The target is a NifU N-terminal domain-containing protein of the NIF iron-sulfur cluster assembly system, from bacteria of the candidate phyla. The site is mostly helical and rich in charged side chains, with a tyrosine and a phenylalanine among them.

The target sequence, possibly a single domain, is: MKKEEIKKFLIKIQKEQHKIIDKFNISIEGSVCDTSSKFKDVISFYILNENGIIKDISGKCGPCDPYAYITINILSKILKGLKLKDIRLDNDEIYKRFVRELGTEMDDDMRFHFETILKIVQEKVTS

The starting binder is an antibody Fv: VH: EVKLVESGGDLVKPGGSLKLSCAASGFKFSVYWMSWVRQTPDKRLEWVATIDQDGSDTYYPDSVKGRFTISRDNAKNTLYLQIDSLKSEDTAIYFCARGLSYSVMDYWGQGTSVTVSS VL: DIVMTQSPATLSVTPGDRVSLSCRASQTIRDYLHWYQQKSHESPRLLIKFADELQSGIPSRFSGSGSGSDFTLSINSVEPEDVGVYYCQNSYNGILTFGGGTKLEIK

Co-folded model of the target and the binder:
């Protein structure tokens, strides 16, 4: 991604508070190790899952790598309403929605955060 | 520059085994899903295996399940395909491919040739 | 498995022609249809993903259309470098199947 595109999303995210949803039945905590091995970004998701459908979802991290903030924000938007019953098919739909929301193809750093964070969510909601 | 270089193709007898390798460079290998696709002598393309970015999940069509094993070594930027109980139907050029998503392959290697003949 | 049928098997054209290559699925696959080009002695190259999304670096003379079970790859002005075989690929339900290909030739 170009620096200008990253800055645009960061400004947008700073205006949007990551409020934990009031009602949830899944709490996820995970970690993402970016290009720096000194610190791991701790991320959280709170999900209301009803009959296999993600009815509501919110994500939180802080402070986090900009790619992590962007990924959590977009996933919280696009995963709402999905049934993650076939990871292979669902991954293609999630990829398509993510790139559309992002407005550009993922570079390798964005892809690292996308794949890592998505797997954390999928492992908890499909177990 | 994205590069994928397959190796290990050979002439083998039915019932034998072979291990193919794919060396990756020019991108962060460990963040991409990877696949093997083969091209048979009649030029048809057939998907044979997919592996996720850390190797925890693998996928195969029924035609090769139980005989083919995809694996990866992210420290060496290398993808592998173990082919056991080789059949004449396995004769093909085997391509290593990088997954843009699970199902869409945006870069393909040059291929390595496997011939199964008695 | 979902069978992908491509037509015609061979298409002979003159540079500058507008051409259309057909791909039909045996059942609905929504927009989970992708197009690849394979030139002689080369590996496949991604052209179009999800029926109509042009891959980065692919010339704009290529376009894709369709959804459901009927799909078209179009080249609005064929160039000599476009000679090769074009494959469609289904990815619906996580099973990856390819059409038999359409060979594009220059007269």
């Amino acid at each position: 991604m170009k620096k200008e595109e990253i800055k645009k999303f960061l400004i947008k995210i700073q205006k949007e508070q990551h409020k934990i949803i009031d009602k949830f039945n899944i709490s996820i905590e995970g970690s993402v190790c970016d290009t720096s091995s000194k610190f791991k970004d701790v991320i959280s998701f709170y999900i209301l899952n009803e009959n296999g459908i993600i009815k509501d979802i919110s994500g939180k991290c802080g402070p986090c790598d900009p790619y992590a903030y962007i990924t959590i924000n977009i996933l919280s938007k696009i995963l709402k309403g999905l049934k993650l019953k076939d990871i292979r098919l669902d991954n293609d739909e999630i990829y398509k929605r993510f790139v559309r929301e992002l407005g550009t193809e993922m570079d390798d750093d964005m892809r690292f955060h996308f794949e890592t964070i998505l797997k954390i969510v999928q492992e908890k909601v499909t177990s | 520059e994205v590069k994928l270089v397959e190796s290990g193709g050979d002439l083998v007898k039915p019932g034998g085994s072979l291990k193919l390798s794919c060396a990756a460079s020019g991108f962060k290998f460990s963040v991409y899903w990877m696949s093997w696709v083969r091209q048979t002598p009649d030029k048809r393309l057939e998907w044979v295996a997919t592996i996720d970015q850390d190797g925890s999940d693998t996928y195969y069509p029924d035609s090769v399940k139980g005989r083919f094993t995809i694996s990866r070594d992210n420290a060496k930027n290398t993808l592998y395909l173990q082919i056991d109980s080789l059949k004449s139907e396995d004769t093909a050029i085997y391509f290593c491919a990088r997954g843009l998503s699970y199902s869409v392959m945006d870069y393909w290697g040059q291929g390595t040739s496997v011939t199964v003949s008695s | 498995d979902i069978v992908m049928t491509q037509s015609p098997a061979t298409l002979s054209v003159t540079p500058g022609d507008r051409v259309s290559l057909s791909c039909r699925a045996s059942q609905t696959i929504r927009d989970y249809l992708h197009w690849y080009q394979q030139k002689s002695h080369e590996s496949p190259r991604l052209l179009i993903k999800f029926a109509d999304e042009l891959q980065s670096g692919i010339p704009s003379r290529f376009s894709g259309s369709g959804s459901g079970s009927d799909f078209t790859l179009s080249i609005n002005s064929v160039e000599p470098e476009d000679v090769g075989v074009y494959y469609c690929q289904n990815s619906y339900n996580g099973i990856l199947t390819f059409g038999g290909g359409t060979k594009l030739e220059i007269k």

Binder residues are labelled VH or VL, and numbering is sequential along each chain. All structures and binding effects described here are predictions, and none has been measured. Each round tests a replacement on the incumbent, the best design so far.

Round one tries VH V31D in CDR-H1, where valine rests against target Arg111 and Phe112. The variant comes out far behind in the prediction, with no reliable binding geometry. A carboxylate probably suits this spot poorly, beside an aromatic ring and near target Asp108 and Asp109.

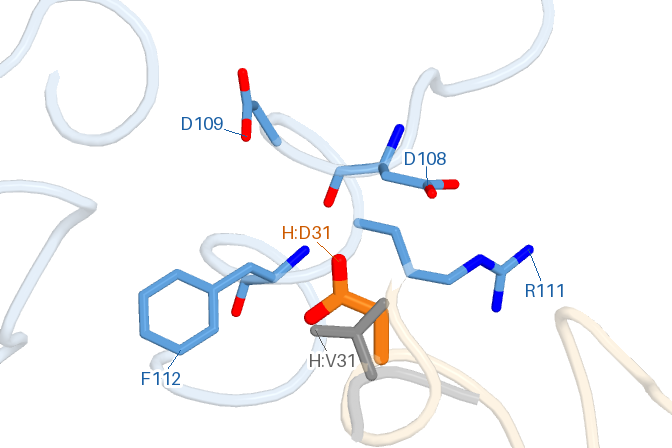
VH V31D overlaid on the incumbent's pose, with the old side chain gray, the new one orange, and target Asp108, Asp109, Arg111 and Phe112 blue. In every panel, a dashed line is a polar contact in that particular model; the discussion ignores those that don't recur across predictions.

Round two makes VH Y59S, replacing a CDR-H2 tyrosine that has no consistent contact with the target. It underperforms badly in silico and cannot be placed with confidence. The contacts do not explain this, though the ring may support the antibody's own structure.

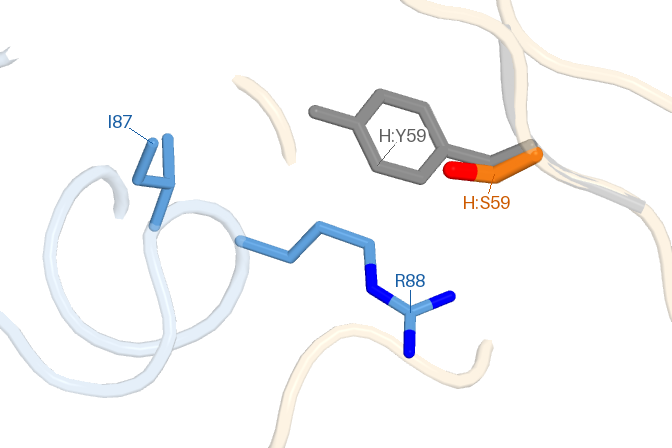
VH Y59S overlaid on the incumbent's pose, with target Ile87 and Arg88.

Round three tests VL N93G in CDR-L3, where the asparagine has no lasting partner on the target. The replacement is predicted to be very harmful, leaving the binding mode uncertain. No lost contact accounts for it, but glycine might make the loop too flexible.

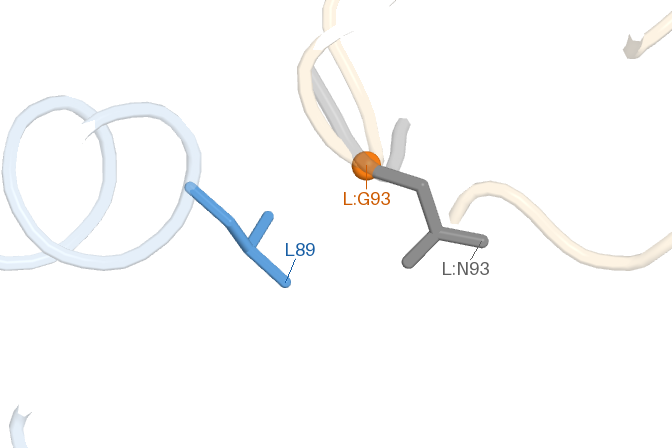
VL N93G overlaid on the incumbent's pose, with target Leu89.

In round four, VL R30N replaces a CDR-L1 arginine that forms a salt bridge with target Glu93. This is predicted to destabilize the complex greatly, and no dependable arrangement emerges. Short, neutral asparagine presumably supplies neither the reach nor the charge to pair with the glutamate.

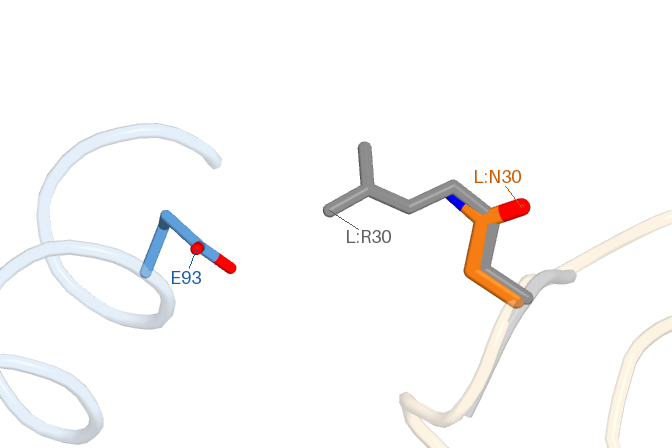
VL R30N superimposed on the incumbent, with target Glu93.

Round five brings VH K28E to CDR-H1. The lysine lies against target Asp108, shares a backbone hydrogen bond with it, and forms a salt bridge with target Asp109. In the prediction the variant falls far behind, without a trustworthy placement. Reversing the charge likely sets up repulsion with both aspartates.

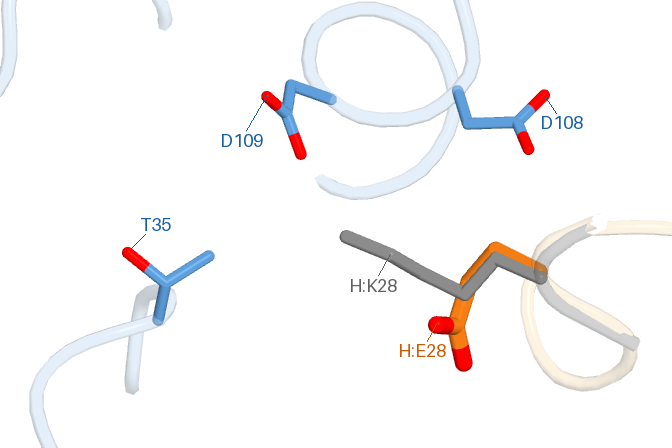
VH K28E superimposed on the incumbent, with target Thr35, Asp108 and Asp109.

Round six tries VH L100W in CDR-H3, where leucine sits against target Tyr95 and makes a backbone hydrogen bond to target Arg111. The replacement is predicted to be harmless but brings no clear gain, so the starting design remains the incumbent.

Tryptophan keeps both contacts, reaches target Val99 and Glu105, and hydrogen-bonds to the latter. New hydrogen bonds also join VH Trp33 to target Tyr95 and VL Tyr32 to target Asp90. However, VH Ser103 loses its backbone bond to target Asp92, and VL Phe50 parts from target Tyr95. The gains and losses appear to cancel.

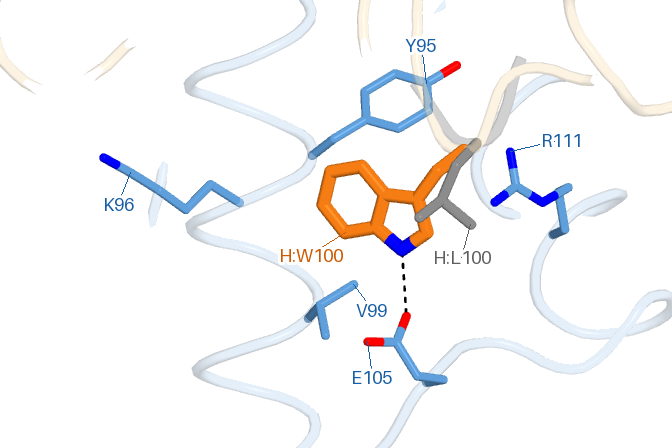
VH L100W with target Tyr95, Lys96, Val99, Glu105 and Arg111.

Round seven, VH V31Q, returns to the valine touching target Arg111 and Phe112. It underperforms by a wide margin in silico, and its placement is unresolved. Since neutral glutamine also fares poorly, charge alone seems not to be the issue, and the position may need a nonpolar side chain.

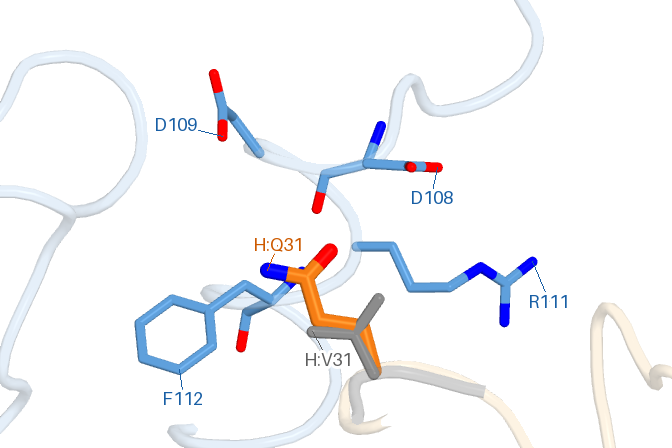
VH V31Q overlaid on the incumbent's pose, with target Asp108, Asp109, Arg111 and Phe112.

Round eight makes VH W33Y, changing the CDR-H1 tryptophan that leans on target Asn91. The prediction puts it far behind, with no convincing model of the complex. Tyrosine is also aromatic, but its smaller ring may not fill the space the indole occupies.

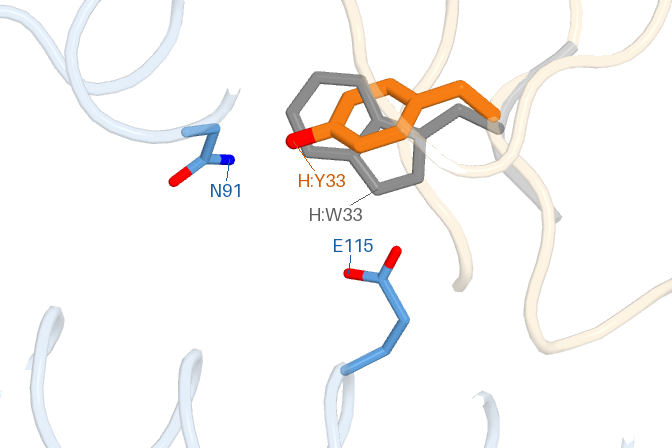
VH W33Y superimposed on the incumbent, with target Asn91 and Glu115.

Round nine tests VH D54Q in CDR-H2, where aspartate forms a salt bridge with target Lys119. The variant comes out ahead in the prediction and becomes the incumbent.

Glutamine makes no persistent target contact. VL Tyr32 gains a hydrogen bond to target Asp90, but that bond also appears in round six without net benefit, so the contacts offer no clear explanation. Perhaps VH Asp52, which also pairs with target Lys119, is partner enough, and removing a neighbouring acid eases repulsion within the loop.

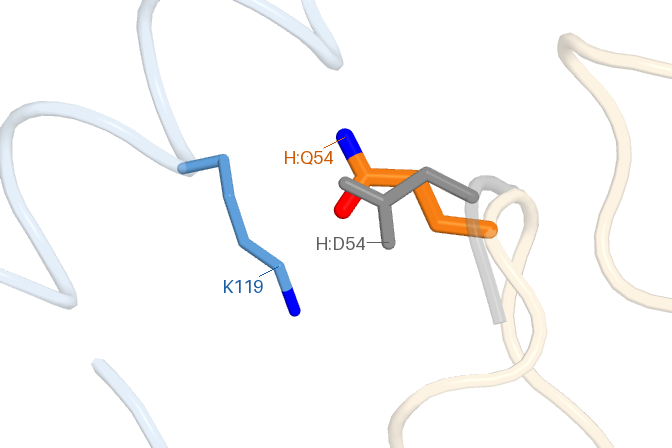
VH D54Q with target Lys119.

Round ten adds VH V31I to this incumbent, whose valine still contacts target Arg111 and Phe112. It underperforms in silico and is dropped. Isoleucine keeps those contacts and also touches target Asp108, while VH Tyr32 stops resting against that residue. The setback is milder than with aspartate or glutamine, suggesting that nonpolar character suits the position but even one extra carbon crowds a neighbour.

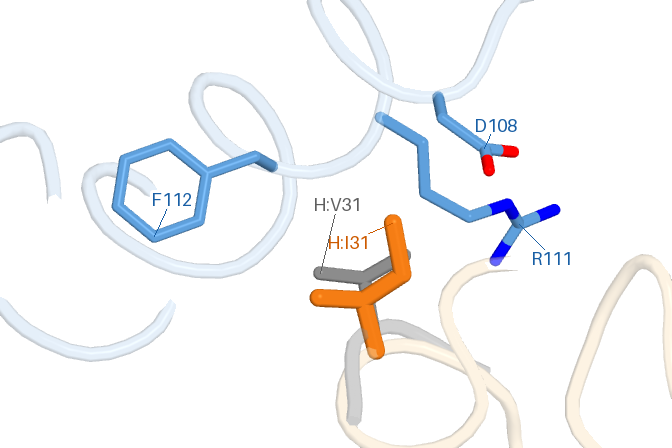
VH V31I with target Asp108, Arg111 and Phe112.

Round eleven tries VH L100R. In the incumbent, the leucine lies against target Tyr95 and Glu105 and retains its backbone bond to target Arg111. Arginine is predicted to be severely harmful, and no reliable pose results. Given that tryptophan is tolerated, size is a less likely cause than a positive charge partly buried near target Arg111.

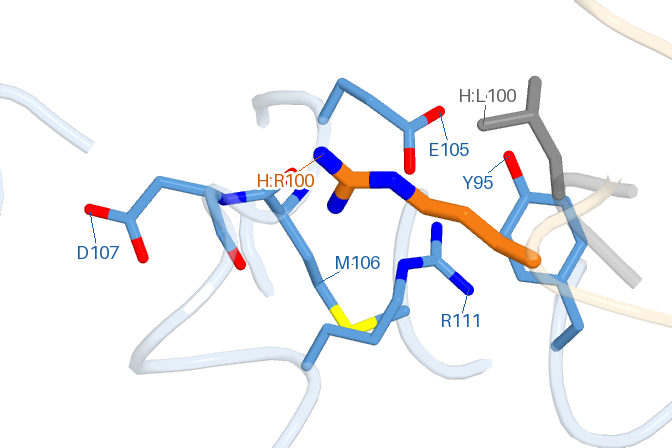
VH L100R overlaid on the incumbent's pose, with target Tyr95, Glu105, Met106, Asp107 and Arg111.

In round twelve, VH Y32L replaces a CDR-H1 tyrosine that hydrogen-bonds to target Asp108 and nestles against both it and target Arg111. The replacement is predicted to destabilize the complex strongly, leaving its geometry in doubt. Leucine lacks the hydroxyl and the flat ring, and either loss could be responsible.

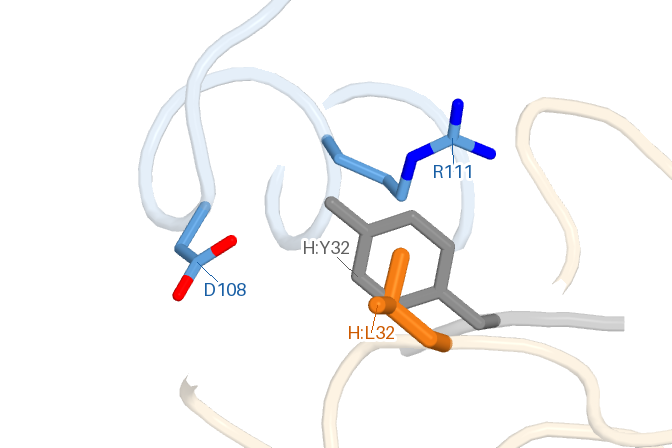
VH Y32L with target Asp108 and Arg111.

Round thirteen makes VH Y102P in CDR-H3, where the tyrosine's contact is a backbone hydrogen bond to target Asp92. This variant outperforms the incumbent in silico and takes its place, carrying VH D54Q along. Proline gives up the hydrogen bond and instead fits against target Asn91 and Asp92. Its ring restricts the backbone, which may hold the loop in a shape that matches the helix.

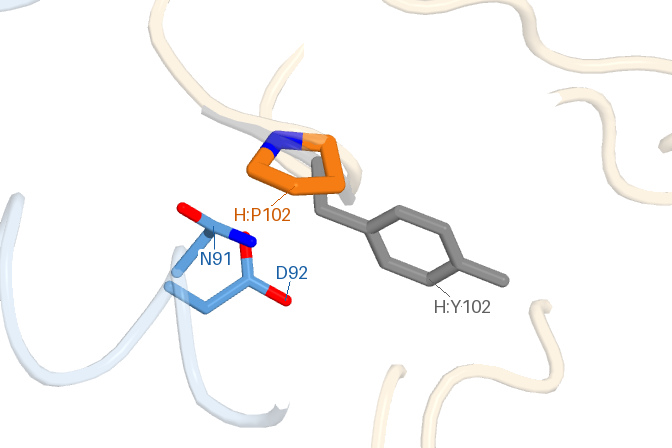
VH Y102P with target Asn91 and Asp92.

Round fourteen tests VL E53M in CDR-L2, where the incumbent's glutamate forms a salt bridge with target Arg100. The replacement is predicted to stabilize the complex and is kept.

Methionine lies along target Arg100, VL Asp52 takes over the salt bridge, and the framework residue VL Lys49 gains a hydrogen bond to target Tyr95. The likely benefit is that the arginine keeps an acidic partner while also gaining a nonpolar surface to rest on.

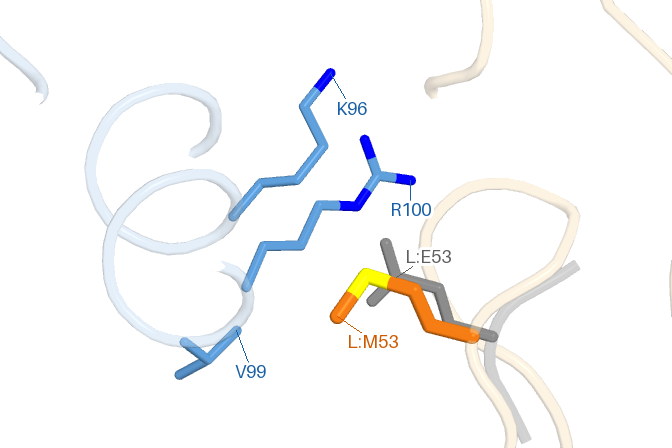
VL E53M with target Lys96, Val99 and Arg100.

The best design combines VH D54Q, VH Y102P and VL E53M, and comes out far ahead of the start in the prediction: VH: EVKLVESGGDLVKPGGSLKLSCAASGFKFSVYWMSWVRQTPDKRLEWVATIDQQGSDTYYPDSVKGRFTISRDNAKNTLYLQIDSLKSEDTAIYFCARGLSPSVMDYWGQGTSVTVSS VL: DIVMTQSPATLSVTPGDRVSLSCRASQTIRDYLHWYQQKSHESPRLLIKFADMLQSGIPSRFSGSGSGSDFTLSINSVEPEDVGVYYCQNSYNGILTFGGGTKLEIK

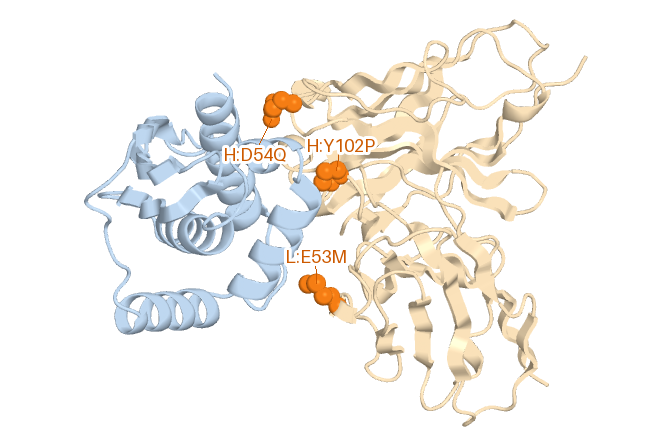
The whole final complex, with the target pale blue, the binder pale orange, and the side chains changed by VH D54Q, VH Y102P and VL E53M as orange spheres.

Against this target, the predictions favor a closely fitted CDR-H1. That means small, nonpolar VH Val31 on target Arg111 and Phe112, the ring and hydroxyl of VH Tyr32 at target Asp108, and the broad indole of VH Trp33 on target Asn91. In CDR-H3, they favor leucine or tryptophan at VH 100 against target Tyr95 and proline at VH 102, with the flanking serines hydrogen-bonding to target Asp92. In CDR-L2, VL Phe50 covers target Asp92, Tyr95 and Lys96, while VL Asp52 and Met53 give target Arg100 an acidic and a nonpolar partner.

The predictions also favor keeping VH Lys28 and VL Arg30, although neither retains its salt bridge in the final model, while neutral residues do better at VH 54 and VL 53, where a nearby acid can supply the pairing. They disfavor polar or larger side chains at VH 31, an acid at VH 28, arginine at VH 100, and smaller side chains at VH 32 or 33. The same caution applies to trimming VH Tyr59 or VL Asn93, which appear to matter even without steady contact with the target.